# Editing a minibinder against a DUF6455 family protein

The target is a DUF6455 family protein from Planktotalea arctica, and the sequence used here may be a single domain of it.

Target sequence: MTDRTSLKKHAALLDTMSSTRGIDLQSRALAGDVSIDEITDAVFACTNCAFPGACGKWLAAHKGGTSHSPSYCENTDLLARLSV

Starting minibinder, 94 residues: SPELIKMLKDLIKEIKDLIDQLEKKNLDPKMIKFLKKNLKGAKKDLKEGERLEKAVSPKDPKGRRKVIAIEDAAVNKYYIPLLFFKPKAINILN

Predicted complex (target, then binder):
Amino acid sequence: MTDRTSLKKHAALLDTMSSTRGIDLQSRALAGDVSIDEITDAVFACTNCAFPGACGKWLAAHKGGTSHSPSYCENTDLLARLSV
Amino acid sequence: SPELIKMLKDLIKEIKDLIDQLEKKNLDPKMIKFLKKNLKGAKKDLKEGERLEKAVSPKDPKGRRKVIAIEDAAVNKYYIPLLFFKPKAINILN
């Protein structure tokens, strides 16, 4: 049975990472630029990250925005695609 | 699992409540369309989960593990997107 507390935590991290890079993930999904399945896969990939604490601190330090993700981010390729 | 079936029922209620509120205010037709697609899928997956709960004996542990895996995946299919779209819908409704 899936750990939904972990899903909620990592969905929030993914949403915050997207927003910090200037990506409105929900609007992009509704526009068809990213599928619901891709978002679901991205959340699961995020749950496999070994550095959620470091990610949270990094996001706090970059609240003004950034054009890149931390080097360890499992979703770097997805977010790079959506940054254009 | 009765717990997973309950979770799926609760998700269906949440999705339906969001649709009802958005429709009453005639807000965000793309969001409504997305939520309605998820509602239809969730109702279908609930029906299948309920069928499997009856069809697989509690004395079949291998079959019960398969049913749990199917139900767990169904819950995730609707839970994960809702983690992103429920806050967006609530912001629209305010």

The site is mostly helical. It takes in the target's N-terminal M1 and T2, the stretch from R4 to D15, a segment from D24 to L30, and the stretch from I36 to F44, with a mix of hydrophobic, polar and charged side chains.

All structures and binding effects described here are model predictions, not experimental measurements. Each mutant makes one edit to the binder and is compared with the baseline, the best design so far, which at first is the starting sequence. An edit carries forward only where stated.

## 1. P81W

Binder P81, in helix 3, rests against target I36. With tryptophan in its place, the modelled interaction is essentially unchanged, and the baseline stays. W81 touches the same I36 and finds no other partner, which suggests that the large ring adds little useful packing.

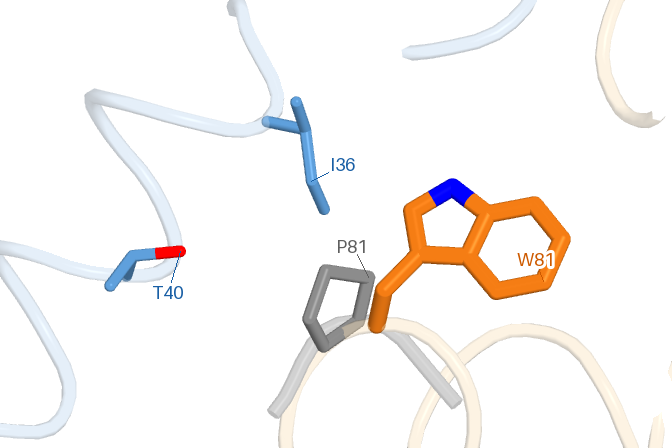
P81W beside target I36 and T40, with the old side chain in gray, the new one in orange and target residues in blue. Only one of the repeated predictions is pictured each time, with dashes for its possible hydrogen bonds; the text counts only contacts that most of the models share.

## 2. K88Q

Further along helix 3, binder K88 lies against target Q26 and hydrogen bonds to target S27. Glutamine makes the modelled interaction much weaker. Q88 holds no lasting contact, and binder F34 and F85 both lose target L30, although binder M31 picks it up. The reach of lysine may help seat this end of the interface.

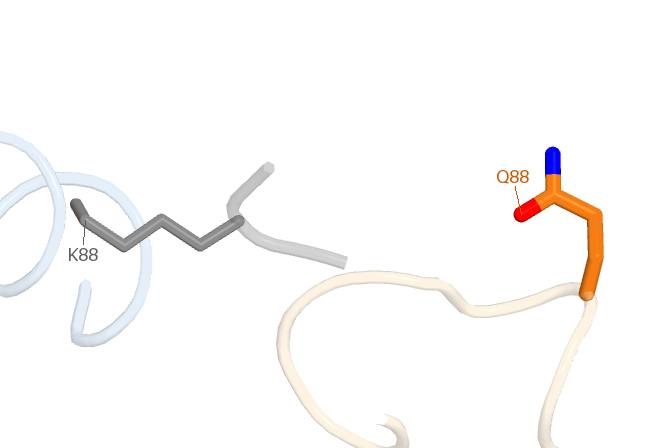
K88Q, with the old binder overlaid on the new pose and no target residue near enough to show.

## 3. D72N

Binder D72, in helix 3, touches target M1 and T2, hydrogen bonds to T2, and meets target R4 through a salt bridge and a backbone hydrogen bond. The modelled interaction gets weaker with asparagine. N72 keeps only M1, and binder N76 also lets go of T2. Since asparagine is close to aspartate in shape, the likely cause is loss of the carboxylate, which both accepts hydrogen bonds and pairs with arginine.

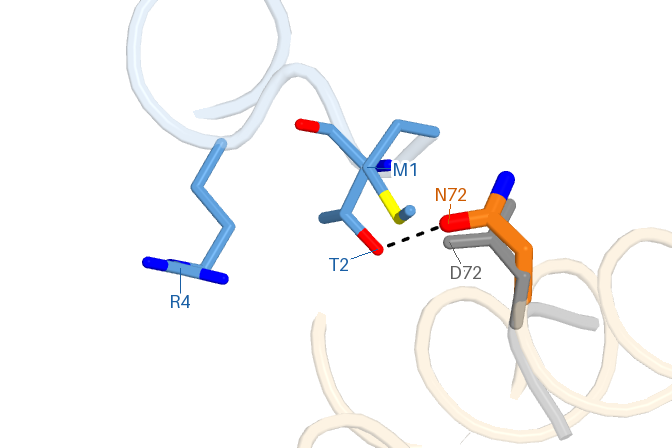
D72N with target M1, T2 and R4.

## 4. Y79F

Binder Y79, in helix 3, lies on target R4 and L7 and hydrogen bonds to the R4 backbone. Removing its hydroxyl leaves the modelled interaction about the same, and the edit is not kept. F79 still covers R4 and L7 and also reaches target K8. The hydrogen bond appears dispensable.

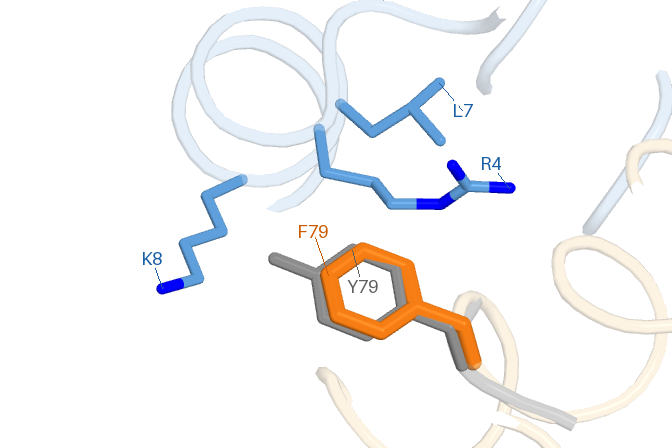
Y79F with target R4, L7 and K8.

## 5. N76D

In helix 3, binder N76 hydrogen bonds to target T2 and R4 and sits against target T2 and F44. Aspartate gives a weaker modelled interaction. D76 forms a salt bridge with R4 and keeps F44, but it loses T2, and binder D72 loses its bond to the T2 backbone. A neutral amide, able to donate as well as accept hydrogen bonds, probably suits this network better than another acid one turn from D72.

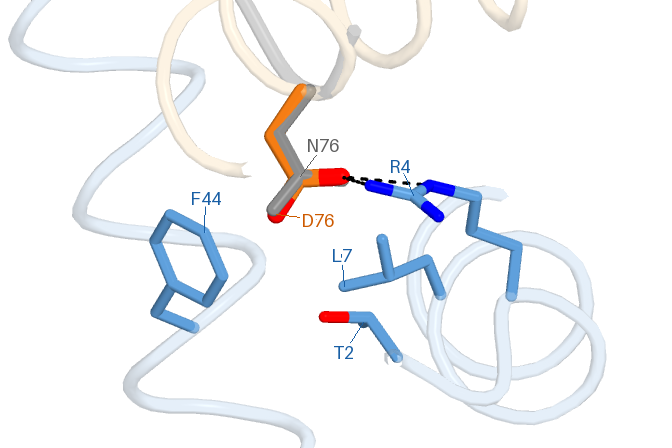
N76D among target T2, R4, L7 and F44.

## 6. L83A

Binder L83, in helix 3, nestles against target L7, K8 and A11. When it is trimmed to alanine, the modelled interaction weakens. A83 has no persistent contact, and the neighbouring binder F84 loses target V43. A methyl group seems too short to cover this largely nonpolar patch.

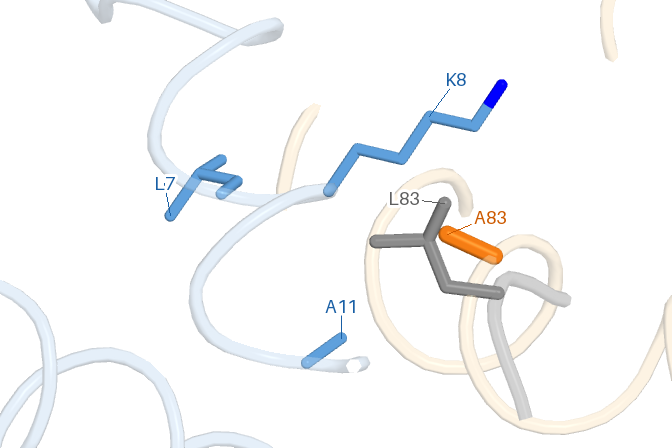
L83A opposite target L7, K8 and A11.

## 7. V75W

Binder V75, in helix 3, leans on target R4. The modelled interaction becomes much weaker with tryptophan. W75 still touches R4, but binder D72 loses its packing and hydrogen bonds with target T2. The bulky ring plausibly crowds the target's N-terminus out of the arrangement those bonds need.

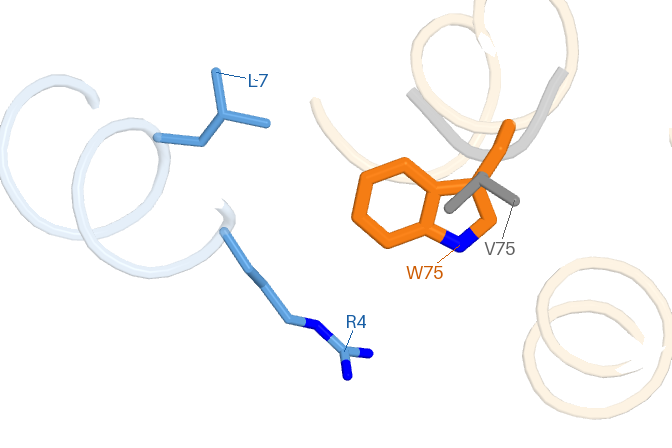
V75W near target R4 and L7.

## 8. L83E

Glutamate replaces binder L83, the leucine against target L7, K8 and A11. The result is a weaker modelled interaction. E83 touches only K8 and forms no salt bridge with it, while binder F84 loses target A11 and V43. Despite the nearby lysine, this spot appears to favor hydrophobic packing over a complementary charge.

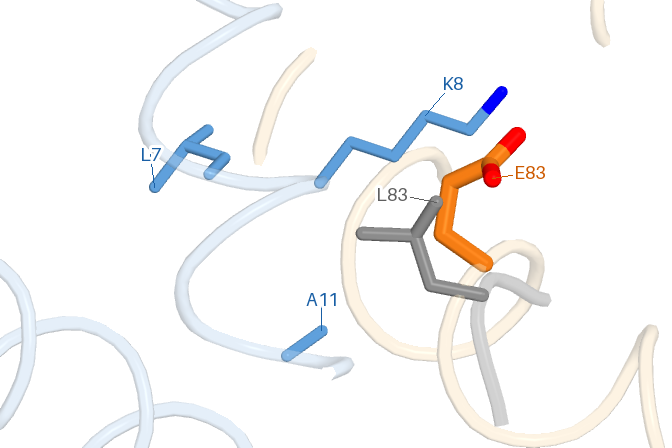
L83E with target L7, K8 and A11.

## 9. N38H

Binder N38 sits in helix 2 and has no stable contact with the target. With histidine, the modelled interaction gets stronger, and N38H enters the baseline. H38 makes no stable contact either, so the contacts do not explain the gain. An indirect effect on how the binder's helices sit together is one possibility.

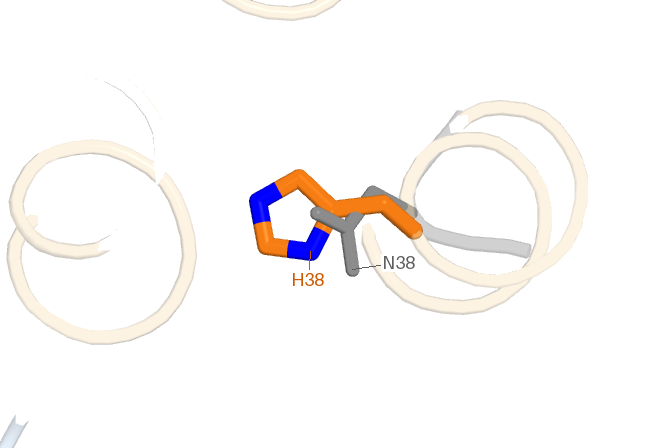
N38H, with no target residue close enough to draw.

## 10. L83K

In the N38H baseline, binder L83 touches target K8 and A11. Lysine here weakens the modelled interaction sharply. K83 settles on no target residue, and a hydrogen bond gained between binder Y79 and the target R4 backbone does not compensate. Lost hydrophobic packing is the likely cause, as with alanine and glutamate, perhaps compounded by repulsion from K8.

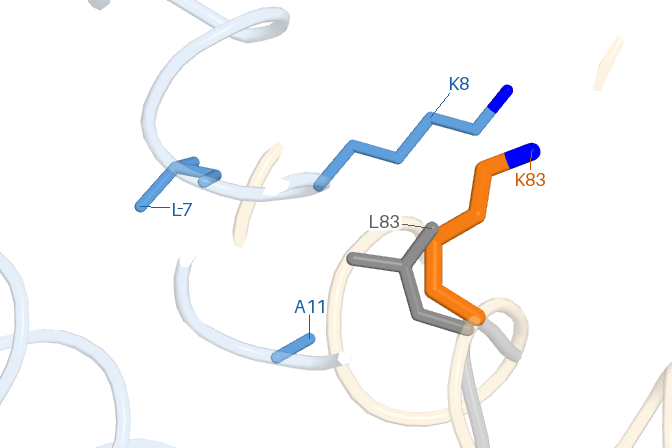
L83K with target L7, K8 and A11.

## 11. Y79I

Isoleucine replaces binder Y79, whose ring rests on target R4 and L7. The modelled interaction is much weaker. I79 only grazes L7, and binder D72 loses target M1 and its backbone-mediated bonds with target T2 and R4. Given that phenylalanine is tolerated, the position seems to need the reach and flat face of an aromatic ring, which a short, branched side chain lacks.

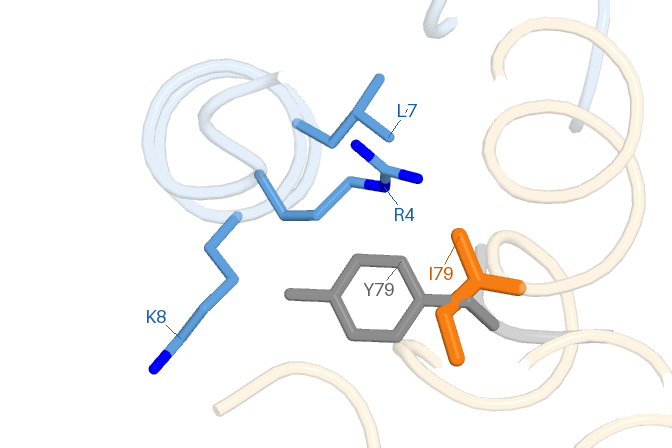
Y79I near target R4, L7 and K8.

## 12. D72H

Binder D72, engaged with target M1, T2 and R4, becomes histidine. This weakens the modelled interaction. H72 retains none of those contacts, binder V75 comes off R4, and binder N76 loses its hydrogen bond to T2. Asparagine causes similar losses in these neighbours, so the carboxylate probably organizes the whole polar cluster.

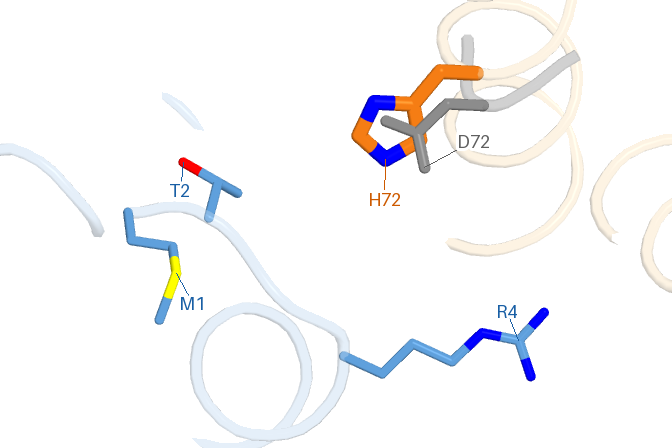
D72H with target M1, T2 and R4.

## 13. F84A

Binder F84, in helix 3, fills a pocket lined by target A11, L14, D15, L25, Q26, I39 and V43, and its backbone hydrogen bonds to Q26. Alanine leaves the modelled interaction far weaker. A84 keeps only the backbone bond, and even the distant binder D72 loses its hydrogen bonds to target T2. The ring likely acts as an anchor that holds the rest of the helix in register.

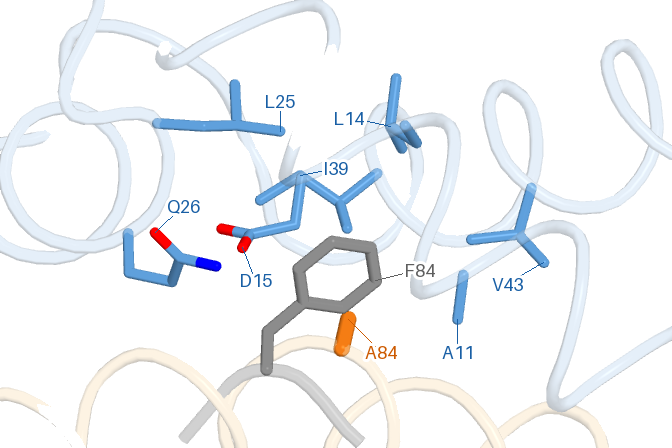
F84A with target A11, L14, D15, L25, Q26, I39 and V43.

## 14. V75S

Serine takes the place of binder V75, which leans on target R4. The modelled interaction comes out weaker. S75 gains a hydrogen bond to R4, but that arginine loses its salt bridge with binder D72 and its hydrogen bond with binder N76. Serine may draw R4 away from better partners. Taken with the tryptophan result, this suggests that a compact, nonpolar side chain best supports the polar network.

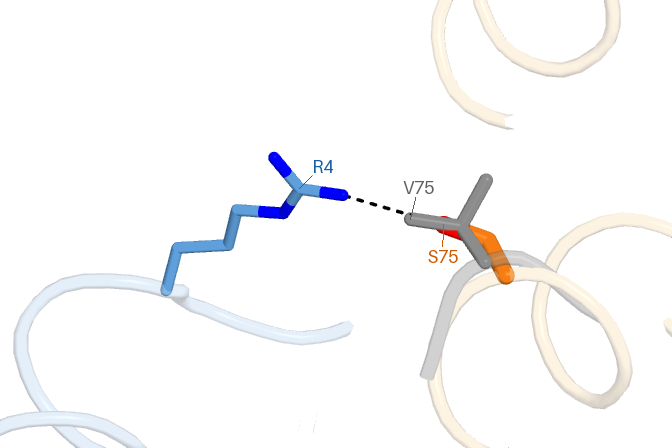
V75S beside target R4.

## 15. M31K

Binder M31, in helix 2, touches target L30 in the current baseline. Swapping it for lysine makes the modelled interaction weaker. K31 still reaches L30, but binder M7 loses target R4 and binder F84 no longer packs against target Q26. A charged side chain is probably a poorer neighbour for leucine, though the link to those other losses is unclear.

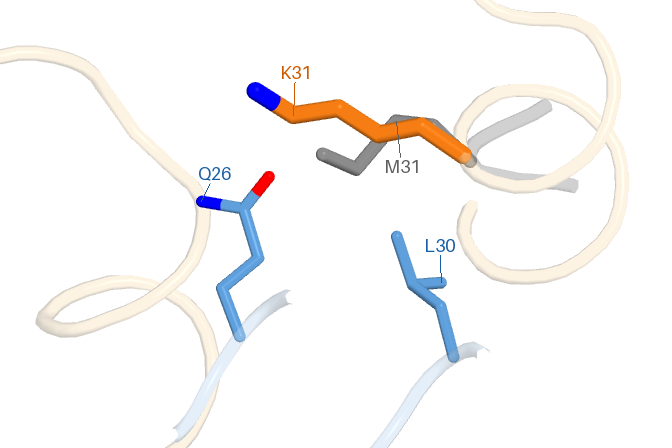
M31K near target Q26 and L30.

## 16. P81L

Leucine replaces binder P81, the helix 3 proline against target I36. The modelled interaction strengthens, and P81L joins N38H in the baseline. L81 stays on I36, binder H38 now touches it too, binder K77 forms a salt bridge with target D37, and binder N76 reaches target L7. Some contacts go, including binder F34 with I36 and binder I80 with target F44.

Removing a proline may let the helix settle, but tryptophan also removes it and brings no gain in the starting design. The size and shape of leucine therefore probably matter, possibly with help from H38, which the tryptophan mutant lacks.

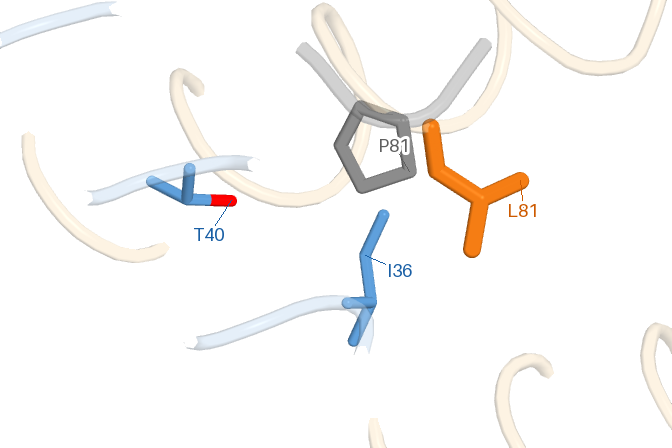
P81L beside target I36 and T40.

## 17. Y79F

Binder Y79 rests on target R4 and L7 in the N38H+P81L baseline. With phenylalanine, the modelled interaction holds level, and tyrosine stays. F79 keeps the same partners, consistent with the ring doing the work and the hydroxyl adding little in either background.

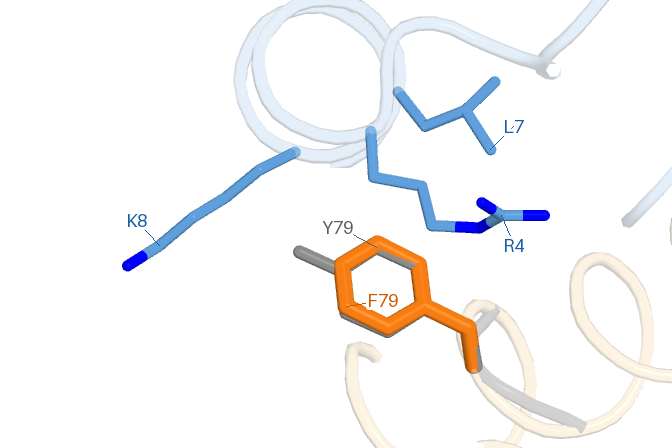
Y79F alongside target R4, L7 and K8.

## 18. E3F

Binder E3, in helix 1, only brushes target M1. Phenylalanine makes no appreciable difference to the modelled interaction and is not carried forward. F3 does pack against M1, but a residue at the very end of a chain is often mobile, so covering it may be worth little.

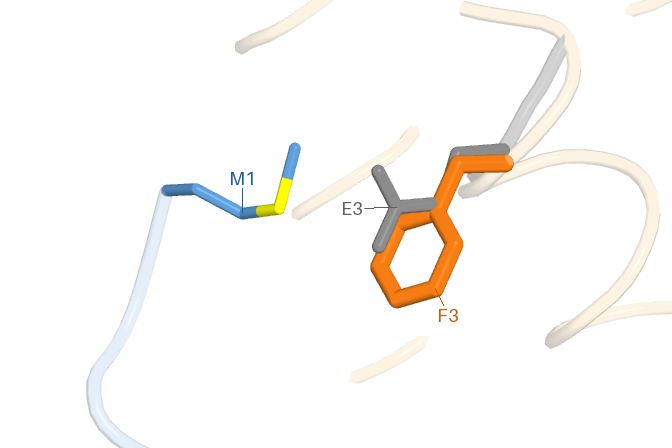
E3F next to target M1.

## 19. P61K

Binder P61 lies early in helix 3, without a lasting target contact. The modelled interaction is about as strong with lysine, so the baseline stands. K61 also finds no partner, and the position is probably too far from the site for this edit to matter.

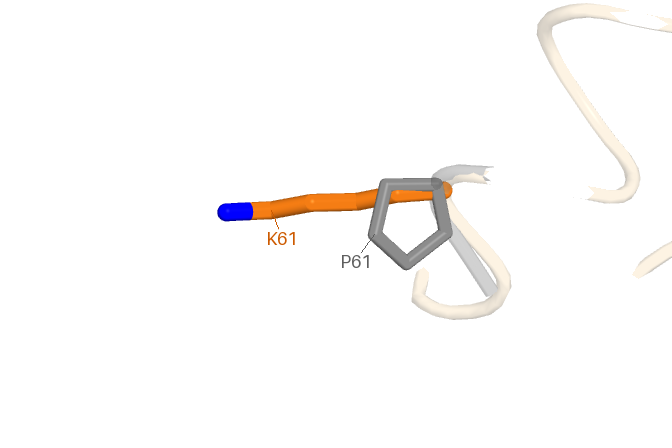
P61K, with no target residue within drawing range.

## The resulting design

The best design is N38H+P81L. Its modelled interaction is much stronger than that of the starting design, and its interface is predicted with confidence.

Final sequence: SPELIKMLKDLIKEIKDLIDQLEKKNLDPKMIKFLKKHLKGAKKDLKEGERLEKAVSPKDPKGRRKVIAIEDAAVNKYYILLLFFKPKAINILN

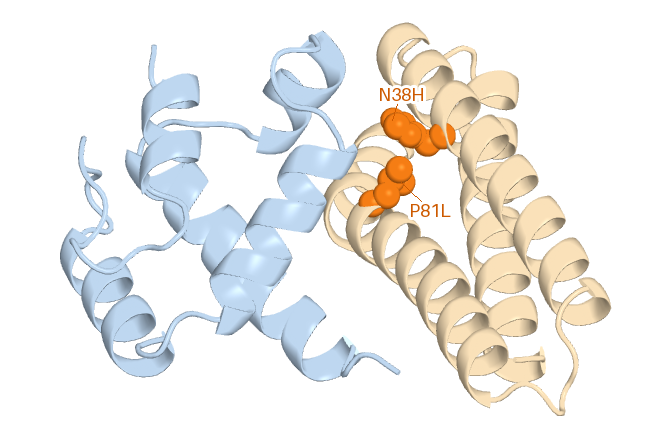
The whole final complex, with the target in pale blue, the binder in pale orange and the edited side chains H38 and L81 as orange spheres.

## What this target wants from a binder

The predictions favor a helix that lays a hydrophobic face across the site. Binder F84 needs to fill the pocket around target L14, L25, I39 and V43, which its ring does and alanine cannot. Binder position 79 favors an aromatic ring, tyrosine or phenylalanine, over target R4 and L7. Leucine is preferred at binder position 83, against target K8 and A11, and at binder position 81, against target I36. Binder I80 and F85 complete this face, although no edit tests them.

Specific polar contacts are favored at both ends. Around target T2 and R4, the binder does best with aspartate at 72, asparagine at 76 and a compact valine at 75. Near target Q26, it does best with lysine at 88. In binder helix 2, methionine is preferred to lysine at 31, and histidine to asparagine at 38, the latter for reasons that remain unclear.

The predictions argue against shrinking binder residues 79, 83 or 84, putting charge at 31, 76 or 83, removing it at 72 or 88, and making 75 bulky or polar. A new salt bridge or hydrogen bond to target R4 is not expected to strengthen binding when it costs the bonds already in place.